The target was succinyl-CoA:3-ketoacid coenzyme A transferase subunit B, from a Bacillota bacterium.

Target sequence: MDATILGALEVDQTGSIANWAIPFAEGKYLPGMGGAMDLVGGARKVIAILQHCDKQGGSKILRTCSLPLTGRGVVSTIITELAVFRVDSEGLVLEELTEDMTVEELRSVTDAEFRVPPGGPRRYDTGA

Starting minibinder sequence: GSDEKTVRISLLALDDDDDDARKYRSITFPADNVTVDGVVEPLDDNTYLVTFESDGDRIEAELEIIPR

Co-folded model of the target and the binder:
């Protein structure tokens, strides 16, 4: 299985991703999002890693991306410091949630809708 | 059988007053090939620091390739 791991500014509940400010040496920005579109087009598993909320406290996990897309419907897994989501044909499924947060609290900081699996999400084992 | 490797990706938390990153939110998955769209720096034989930057923010993760 081929996997691609990339950062993102936004990911939405359809698995669409905007990451055109991806790291470029010296903080420079590449117009048109360059190679990220090629990478996601060839991978069987696309994992997006991002902070859950922006600096204003707004969700980066959205119902619909607001920025130009790097890829449409390509993300299979979303990882934030709070949670792990799987993307399927119906949307997001909450697979893991940080131990200190309830599902209700996660919904309060997440713009996207998501389903909770039978038995609830797994909890990240920190050993604490 | 399968030649797929076990891949682990973990987020790293850095406090302003800590030198060491704490690993959290680890996921593990099988893969033959892994491509990272970010800055990759080797840490150890099978362990890499991966950095993603967007909008002035920096997200660091540890990527570990676990041999079969």
């Amino acid at each position: 299985m081929d996997a691609t791991i990339l950062g993102a500014l936004e990911v939405d509940q359809t698995g669409s991703i905007a990451n055109w400010a991806i790291p470029f040496a010296e903080g420079k920005y590449l117009p048109g999002m360059g190679g990220a579109m090629d990478l996601v087009g060839g991978a069987r598993k696309v994992i997006a890693i991002l902070q859950h909320c922006d600096k204003q406290g707004g969700s980066k996990i959205l119902r619909t991306c607001s920025l130009p897309l790097t890829g449409r419907g390509v993300v299979s897994t979303i990882i934030t410091e709070l949670a792990v989501f799987r993307v399927d044909s119906e949307g997001l499924v909450l697979e893991e949630l940080t131990e200190d947060m309830t599902v209700e609290e996660l919904r309060s900081v997440t713009d996207a809708e998501f389903r909770v699996p039978p038995g609830g999400p797994r909890r990240y084992d920190t050993g604490a | 059988g399968s030649d797929e490797k076990t891949v682990r990706i973990s987020l790293l938390a850095l406090d302003d007053d800590d030198d060491d990153a704490r690993k959290y939110r680890s996921i593990t998955f099988p893969a033959d090939n892994v491509t990272v769209d970010g800055v990759v720096e080797p840490l150890d034989d099978n362990t890499y620091l991966v950095t993603f930057e967007s909008d002035g923010d920096r997200i660091e993760a540890e990527l570990e390739i676990i041999p079969r």

All structures and binding outcomes here are computed predictions, with no experimental measurements behind them.

## Step 1: R25->I

The first change was R25->I, and this binder was predicted to bind about as strongly as the starting design, which remained the current lead. On the binder's second strand, R25 had lain against target I79, A83, V84, T98 and Y124, hydrogen bonding to T98 and the E81 backbone. Isoleucine reached only A83. Losing so much at no apparent cost suggested that arginine's contacts brought little net benefit.

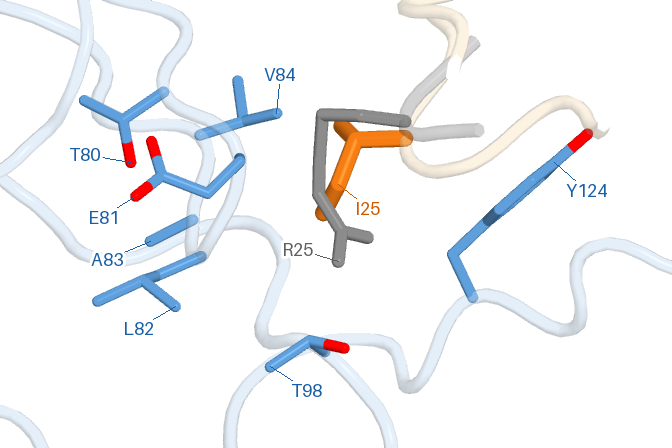
R25->I near target E81, A83, V84, T98 and Y124, with the old side chain gray, the new one orange and target residues blue. In every panel, a dashed line is a polar contact in that particular model; the discussion ignores those that don't recur across predictions.

## Step 2: I9->M

With I9->M, the binder was expected to bind about as tightly, so the current lead stood. On the first strand, isoleucine had touched target I5 and I49, whereas methionine kept only I5. Binder D32 also lost a hydrogen bond to the backbone of target M1.

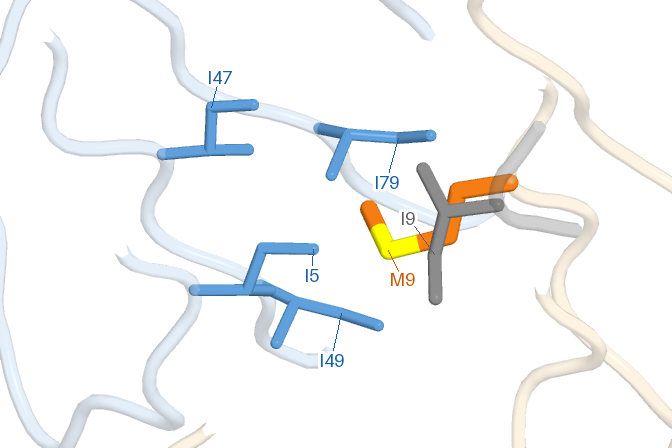
I9->M beside target I5, I47, I49 and I79.

## Step 3: R25->M, P30->T, D32->R and T35->E

With R25->M, P30->T, D32->R and T35->E, predicted binding came out stronger, and this design became the current lead. M25 gave up arginine's hydrogen bonds and nestled among target I79, E81, L82, A83, V84 and T98. T30 lost proline's faint contact with target M1, while R32 kept the backbone pairing with that residue. On the third strand, E35 retained backbone hydrogen bonds to target A3 and I5 and traded contact with L39 for a salt bridge to R44. This step alone could not assign the credit.

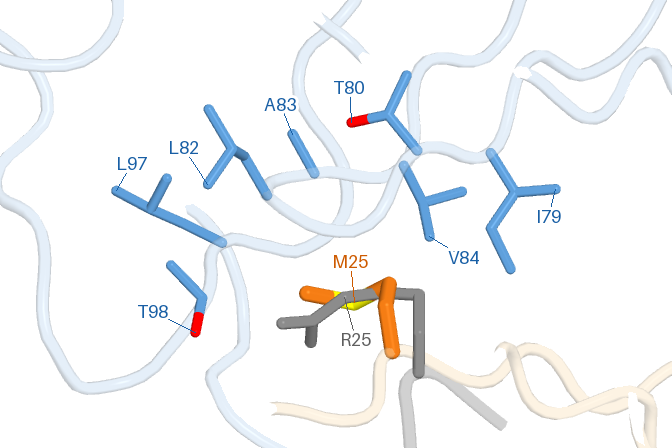
R25->M among target I79, L82, A83, V84 and T98.

## Step 4: A31->I

Next came A31->I, which was predicted to weaken binding and was set aside. On the second strand, alanine had only grazed target M1 and A3. Isoleucine met both more fully, but binder F29 lost target A3 and binder M25 lost target I79. The extra bulk may have displaced more useful contacts.

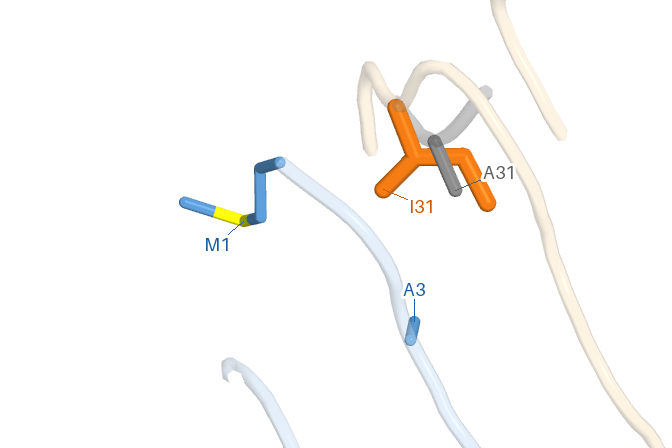
A31->I next to target M1 and A3.

## Step 5: E35->H

With E35->H, the binder was expected to hold about as tightly as the current lead, which kept E35. Histidine lost the salt bridge to target R44 but preserved the backbone hydrogen bonds to A3 and I5. The salt bridge therefore seemed dispensable.

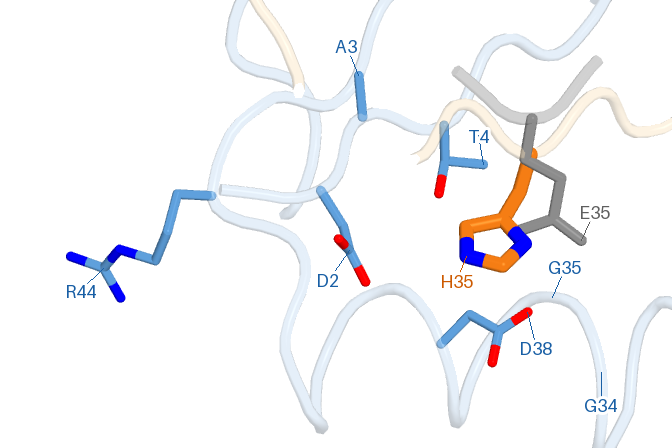
E35->H near target A3, T4 and R44.

## Step 6: S26->D

With S26->D, computed binding came out about equal, and serine stayed. This second-strand residue had skimmed target I79, V84 and E96. Aspartate gained contact with target Y124 but put a negative charge near E96. Meanwhile, binder D57 gained target Q51 and binder M25 lost target E81, so gains and penalties may have cancelled.

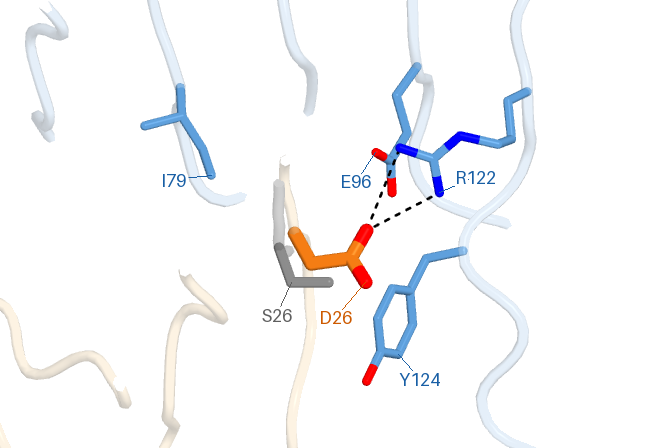
S26->D beside target I79, E96, R122 and Y124.

## Step 7: M25->R

The reversal M25->R gave a binder predicted to bind more weakly than the current lead, so methionine stayed. Arginine lost target L82, regained Y124 and the hydrogen bonds to E81 and T98, and added a salt bridge to E96. By isolating one change from step 3, this comparison showed that M25 contributed in that background. Plausibly, the polar bonds did not repay the cost of stripping water from a charge on this largely nonpolar patch.

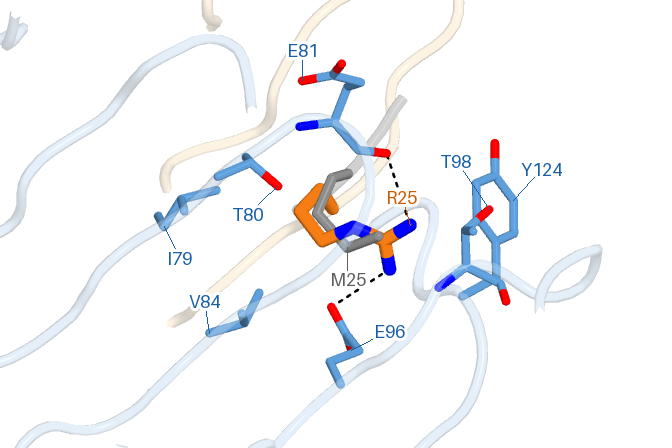
M25->R among target E81, V84, E96, T98 and Y124.

## Step 8: I59->L

With I59->L, the binder was expected to bind about as tightly, and the change was not kept. On the sixth strand, both side chains rested against target I49 and L50, suggesting that this spot tolerated either branching pattern.

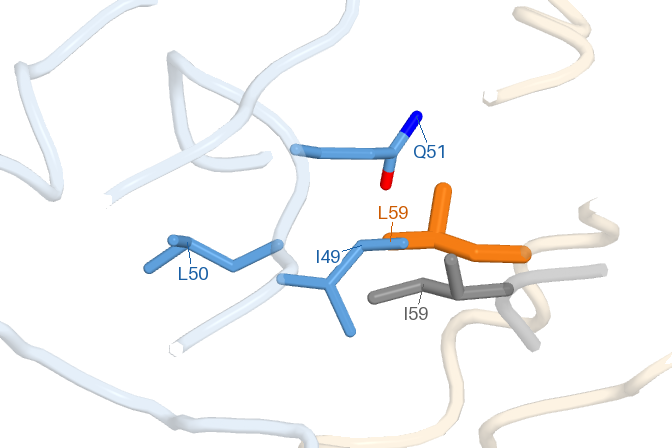
I59->L against target I49, L50 and Q51.

## Step 9: I9->F, V34->Y, D37->E and D55->S

With I9->F, V34->Y, D37->E and D55->S, modelled binding came out far weaker, and all were discarded. Binder F9 and E37 kept their predecessors' contacts. On the third strand, Y34 touched target A3 where valine had touched I5, and loop residue S55 nearly lost target L9. Elsewhere, binder L11, M25 and I27 lost target I49, I79 and I47, respectively. The new aromatic rings may have wedged the surfaces apart, though no change was tested alone.

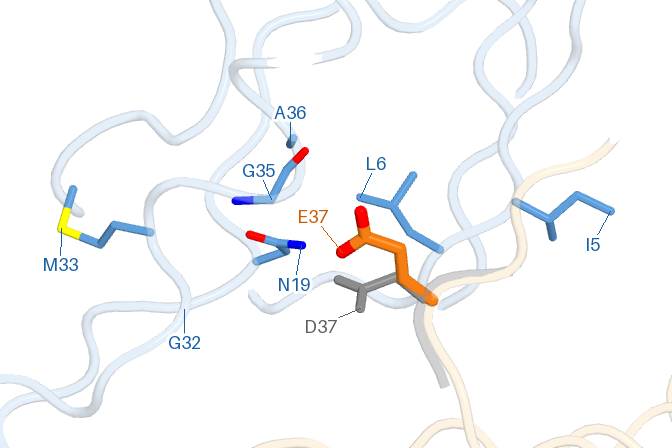
D37->E near target I5, L6 and N19.

## Step 10: E35->N

When E35->N was evaluated, predicted binding roughly matched that of the current lead, which was retained. Asparagine exchanged the salt bridge to target R44 for contact with T4 and L39. As with histidine, the backbone bonds to target A3 and I5 survived, suggesting that strand pairing mattered more here than the side chain.

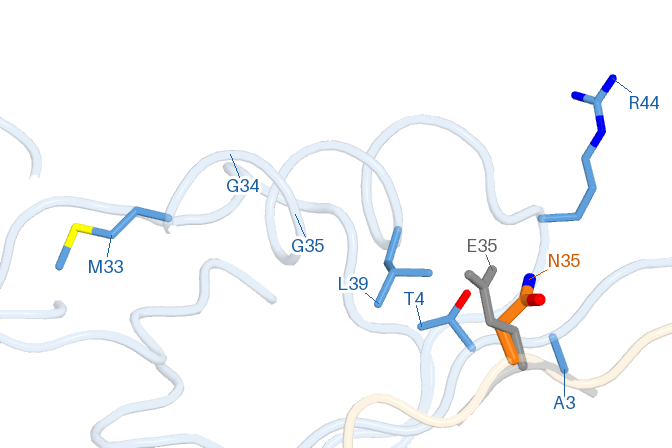
E35->N beside target A3, T4, L39 and R44.

## Step 11: F29->W

With F29->W, the binder was expected to bind less tightly, so phenylalanine stayed on the second strand. Tryptophan kept target A3, K45 and I47 and added I5. Binder M25, S26 and I27 also gained contacts with target E96, R122 and T77, respectively, although M25 lost I79. The larger ring may have disturbed the fit, but the contacts did not clearly explain the result.

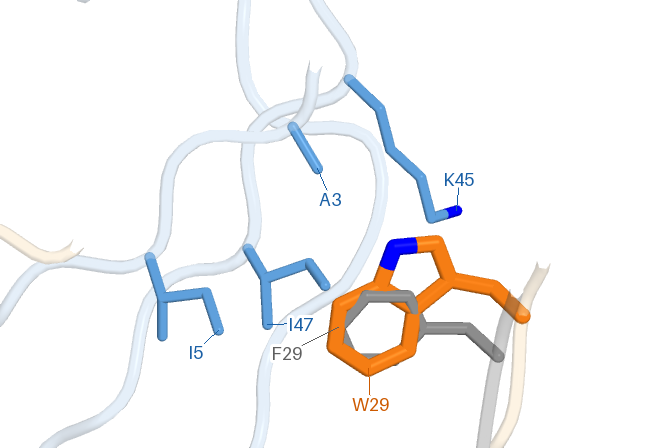
F29->W against target A3, I5, K45 and I47.

## Step 12: L11->T

With L11->T, predicted binding came out about level with the current lead, and leucine was retained. Although smaller and more polar, threonine still reached target I49, I79 and T80 from the first strand, which probably explained the tolerance. Binder M25 gained target E96, while binder D55 lost target L9.

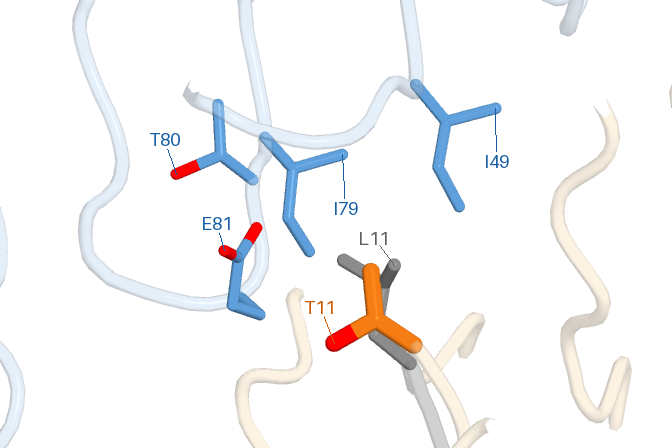
L11->T near target I49, I79, T80 and E81.

## Step 13: N33->R

The change N33->R was predicted to strengthen binding, and this design became the current lead. On the third strand, asparagine had hydrogen bonded to target D2. Arginine lay against D2 and formed a salt bridge with it, keeping the backbone bond to A3. Pairing opposite charges was a plausible source of the gain, though binder M25 also picked up target E96.

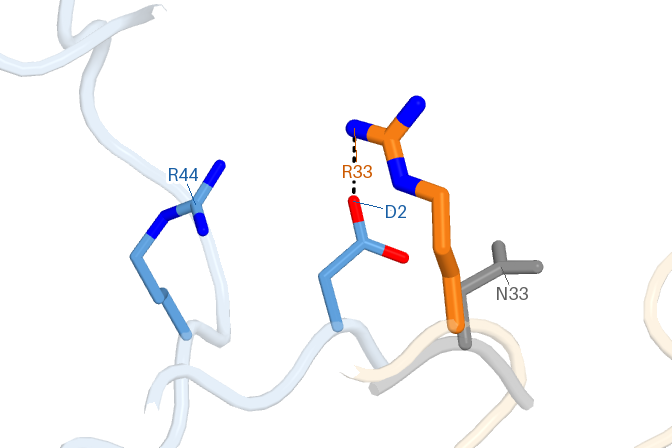
N33->R beside target D2 and R44.

## Step 14: Y24->L

With Y24->L, the binder was expected to bind more tightly, and it became the current lead. On the second strand, leucine touched target E81 just as tyrosine had. The differences lay elsewhere: binder S26 settled against target Y124 and hydrogen bonded to it, while binder R33 eased away from target D2. Removing the ring may have let the neighboring stretch of strand sit closer.

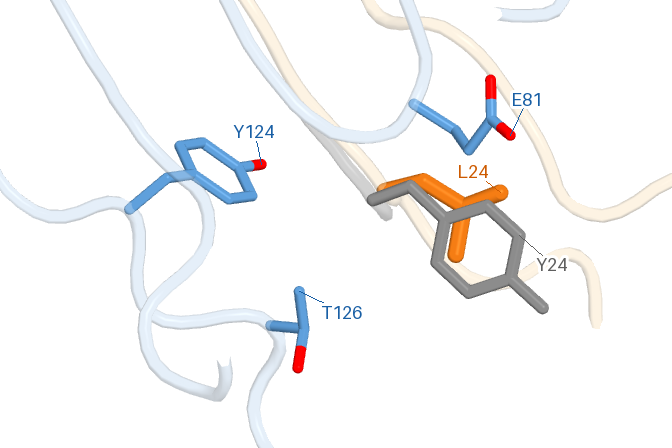
Y24->L near target E81, Y124 and T126.

## Step 15: K23->I, M25->V, I27->E and L63->V

With K23->I, M25->V, I27->E and L63->V, computed binding came out far weaker, and none was kept. Loop residue I23 met target Y124 more fully than lysine had, and V63, on the sixth strand, swapped a faint contact with target I5 for L30. V25 lost target I79, E81, L82 and Y124. E27 lost target I47 and V84 while gaining T77 and a salt bridge to R122. Binder S26 also lost its hydrogen bond to target Y124. Shortening one nonpolar side chain and charging another may have spoiled the second strand's fit, but the individual effects could not be separated.

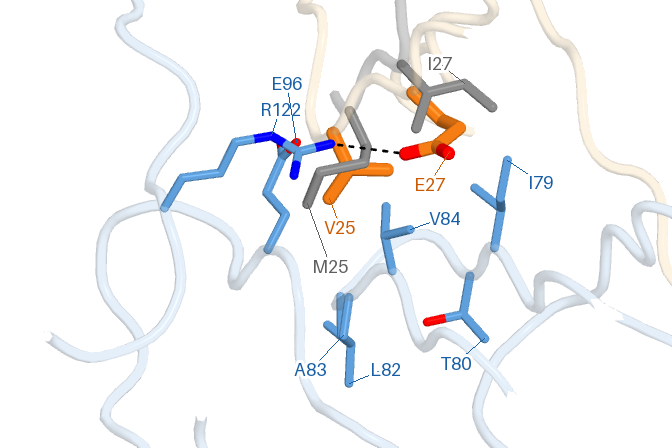
M25->V and I27->E among target I79, L82, V84, E96 and R122.

## Step 16: F29->Q, A31->L, E35->L and D55->W

Together, F29->Q, A31->L, E35->L and D55->W gave a binder predicted to bind far more weakly, and the current lead stood. Beforehand, binder F29 had covered target A3, K45 and I47, with A31 at the fringe, E35 pairing with the target's strand and D55 touching target L9. The variant could not be placed reliably on the target, so there were no new contacts to explain the loss.

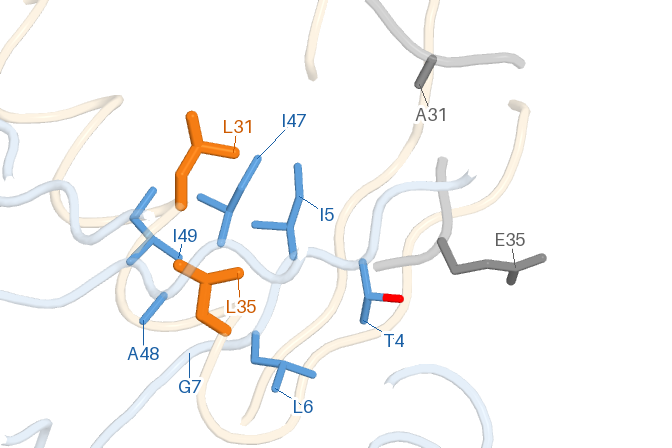
E35->L and A31->L, with the variant laid onto the earlier design's pose, near target T4, I5, L6 and I47.

## The resulting design

The best design was that of step 14, carrying Y24->L, R25->M, P30->T, D32->R, N33->R and T35->E. It was predicted to bind far more strongly than the start, with a confidently modelled interface.

Final sequence: GSDEKTVRISLLALDDDDDDARKLMSITFTARRVEVDGVVEPLDDNTYLVTFESDGDRIEAELEIIPR

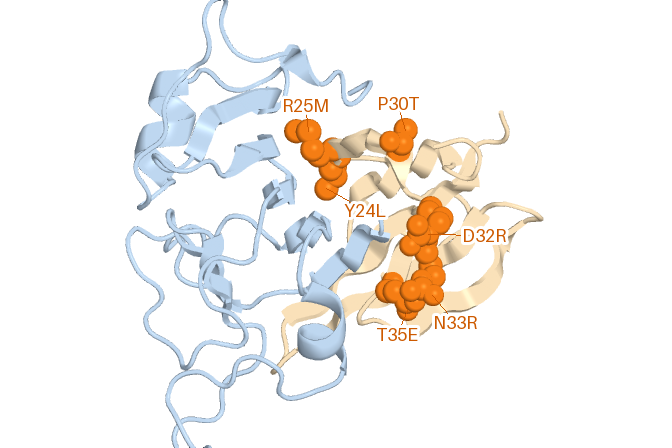
The whole final complex, with the target pale blue, the binder pale orange and side chains that differ from the start as orange spheres.

The predictions favored a binder that paired its backbone, at positions 32, 33, 35 and 37, with target M1, A3 and I5. Position 35 accepted glutamate, histidine or asparagine. Arginine was preferred to asparagine at 33, plausibly for its positive charge near target D2, although in the final model R32 made that salt bridge.

Beside this pairing, binder I9, L11, I27, F29, V34, F52 and I59 covered the nonpolar face around target I5, I47, I49 and I79, with modest substitutions tolerated at 9, 11 and 59. The predictions favored long, uncharged methionine at 25 and leucine over tyrosine at 24. They disfavored extra bulk at 29 and 31 and, on the less certain evidence of combined changes, aromatic rings at 9 and 34 or a charge at 27. Added contacts alone were a poor guide: the favored side chains fitted this face without dislodging their neighbors from it.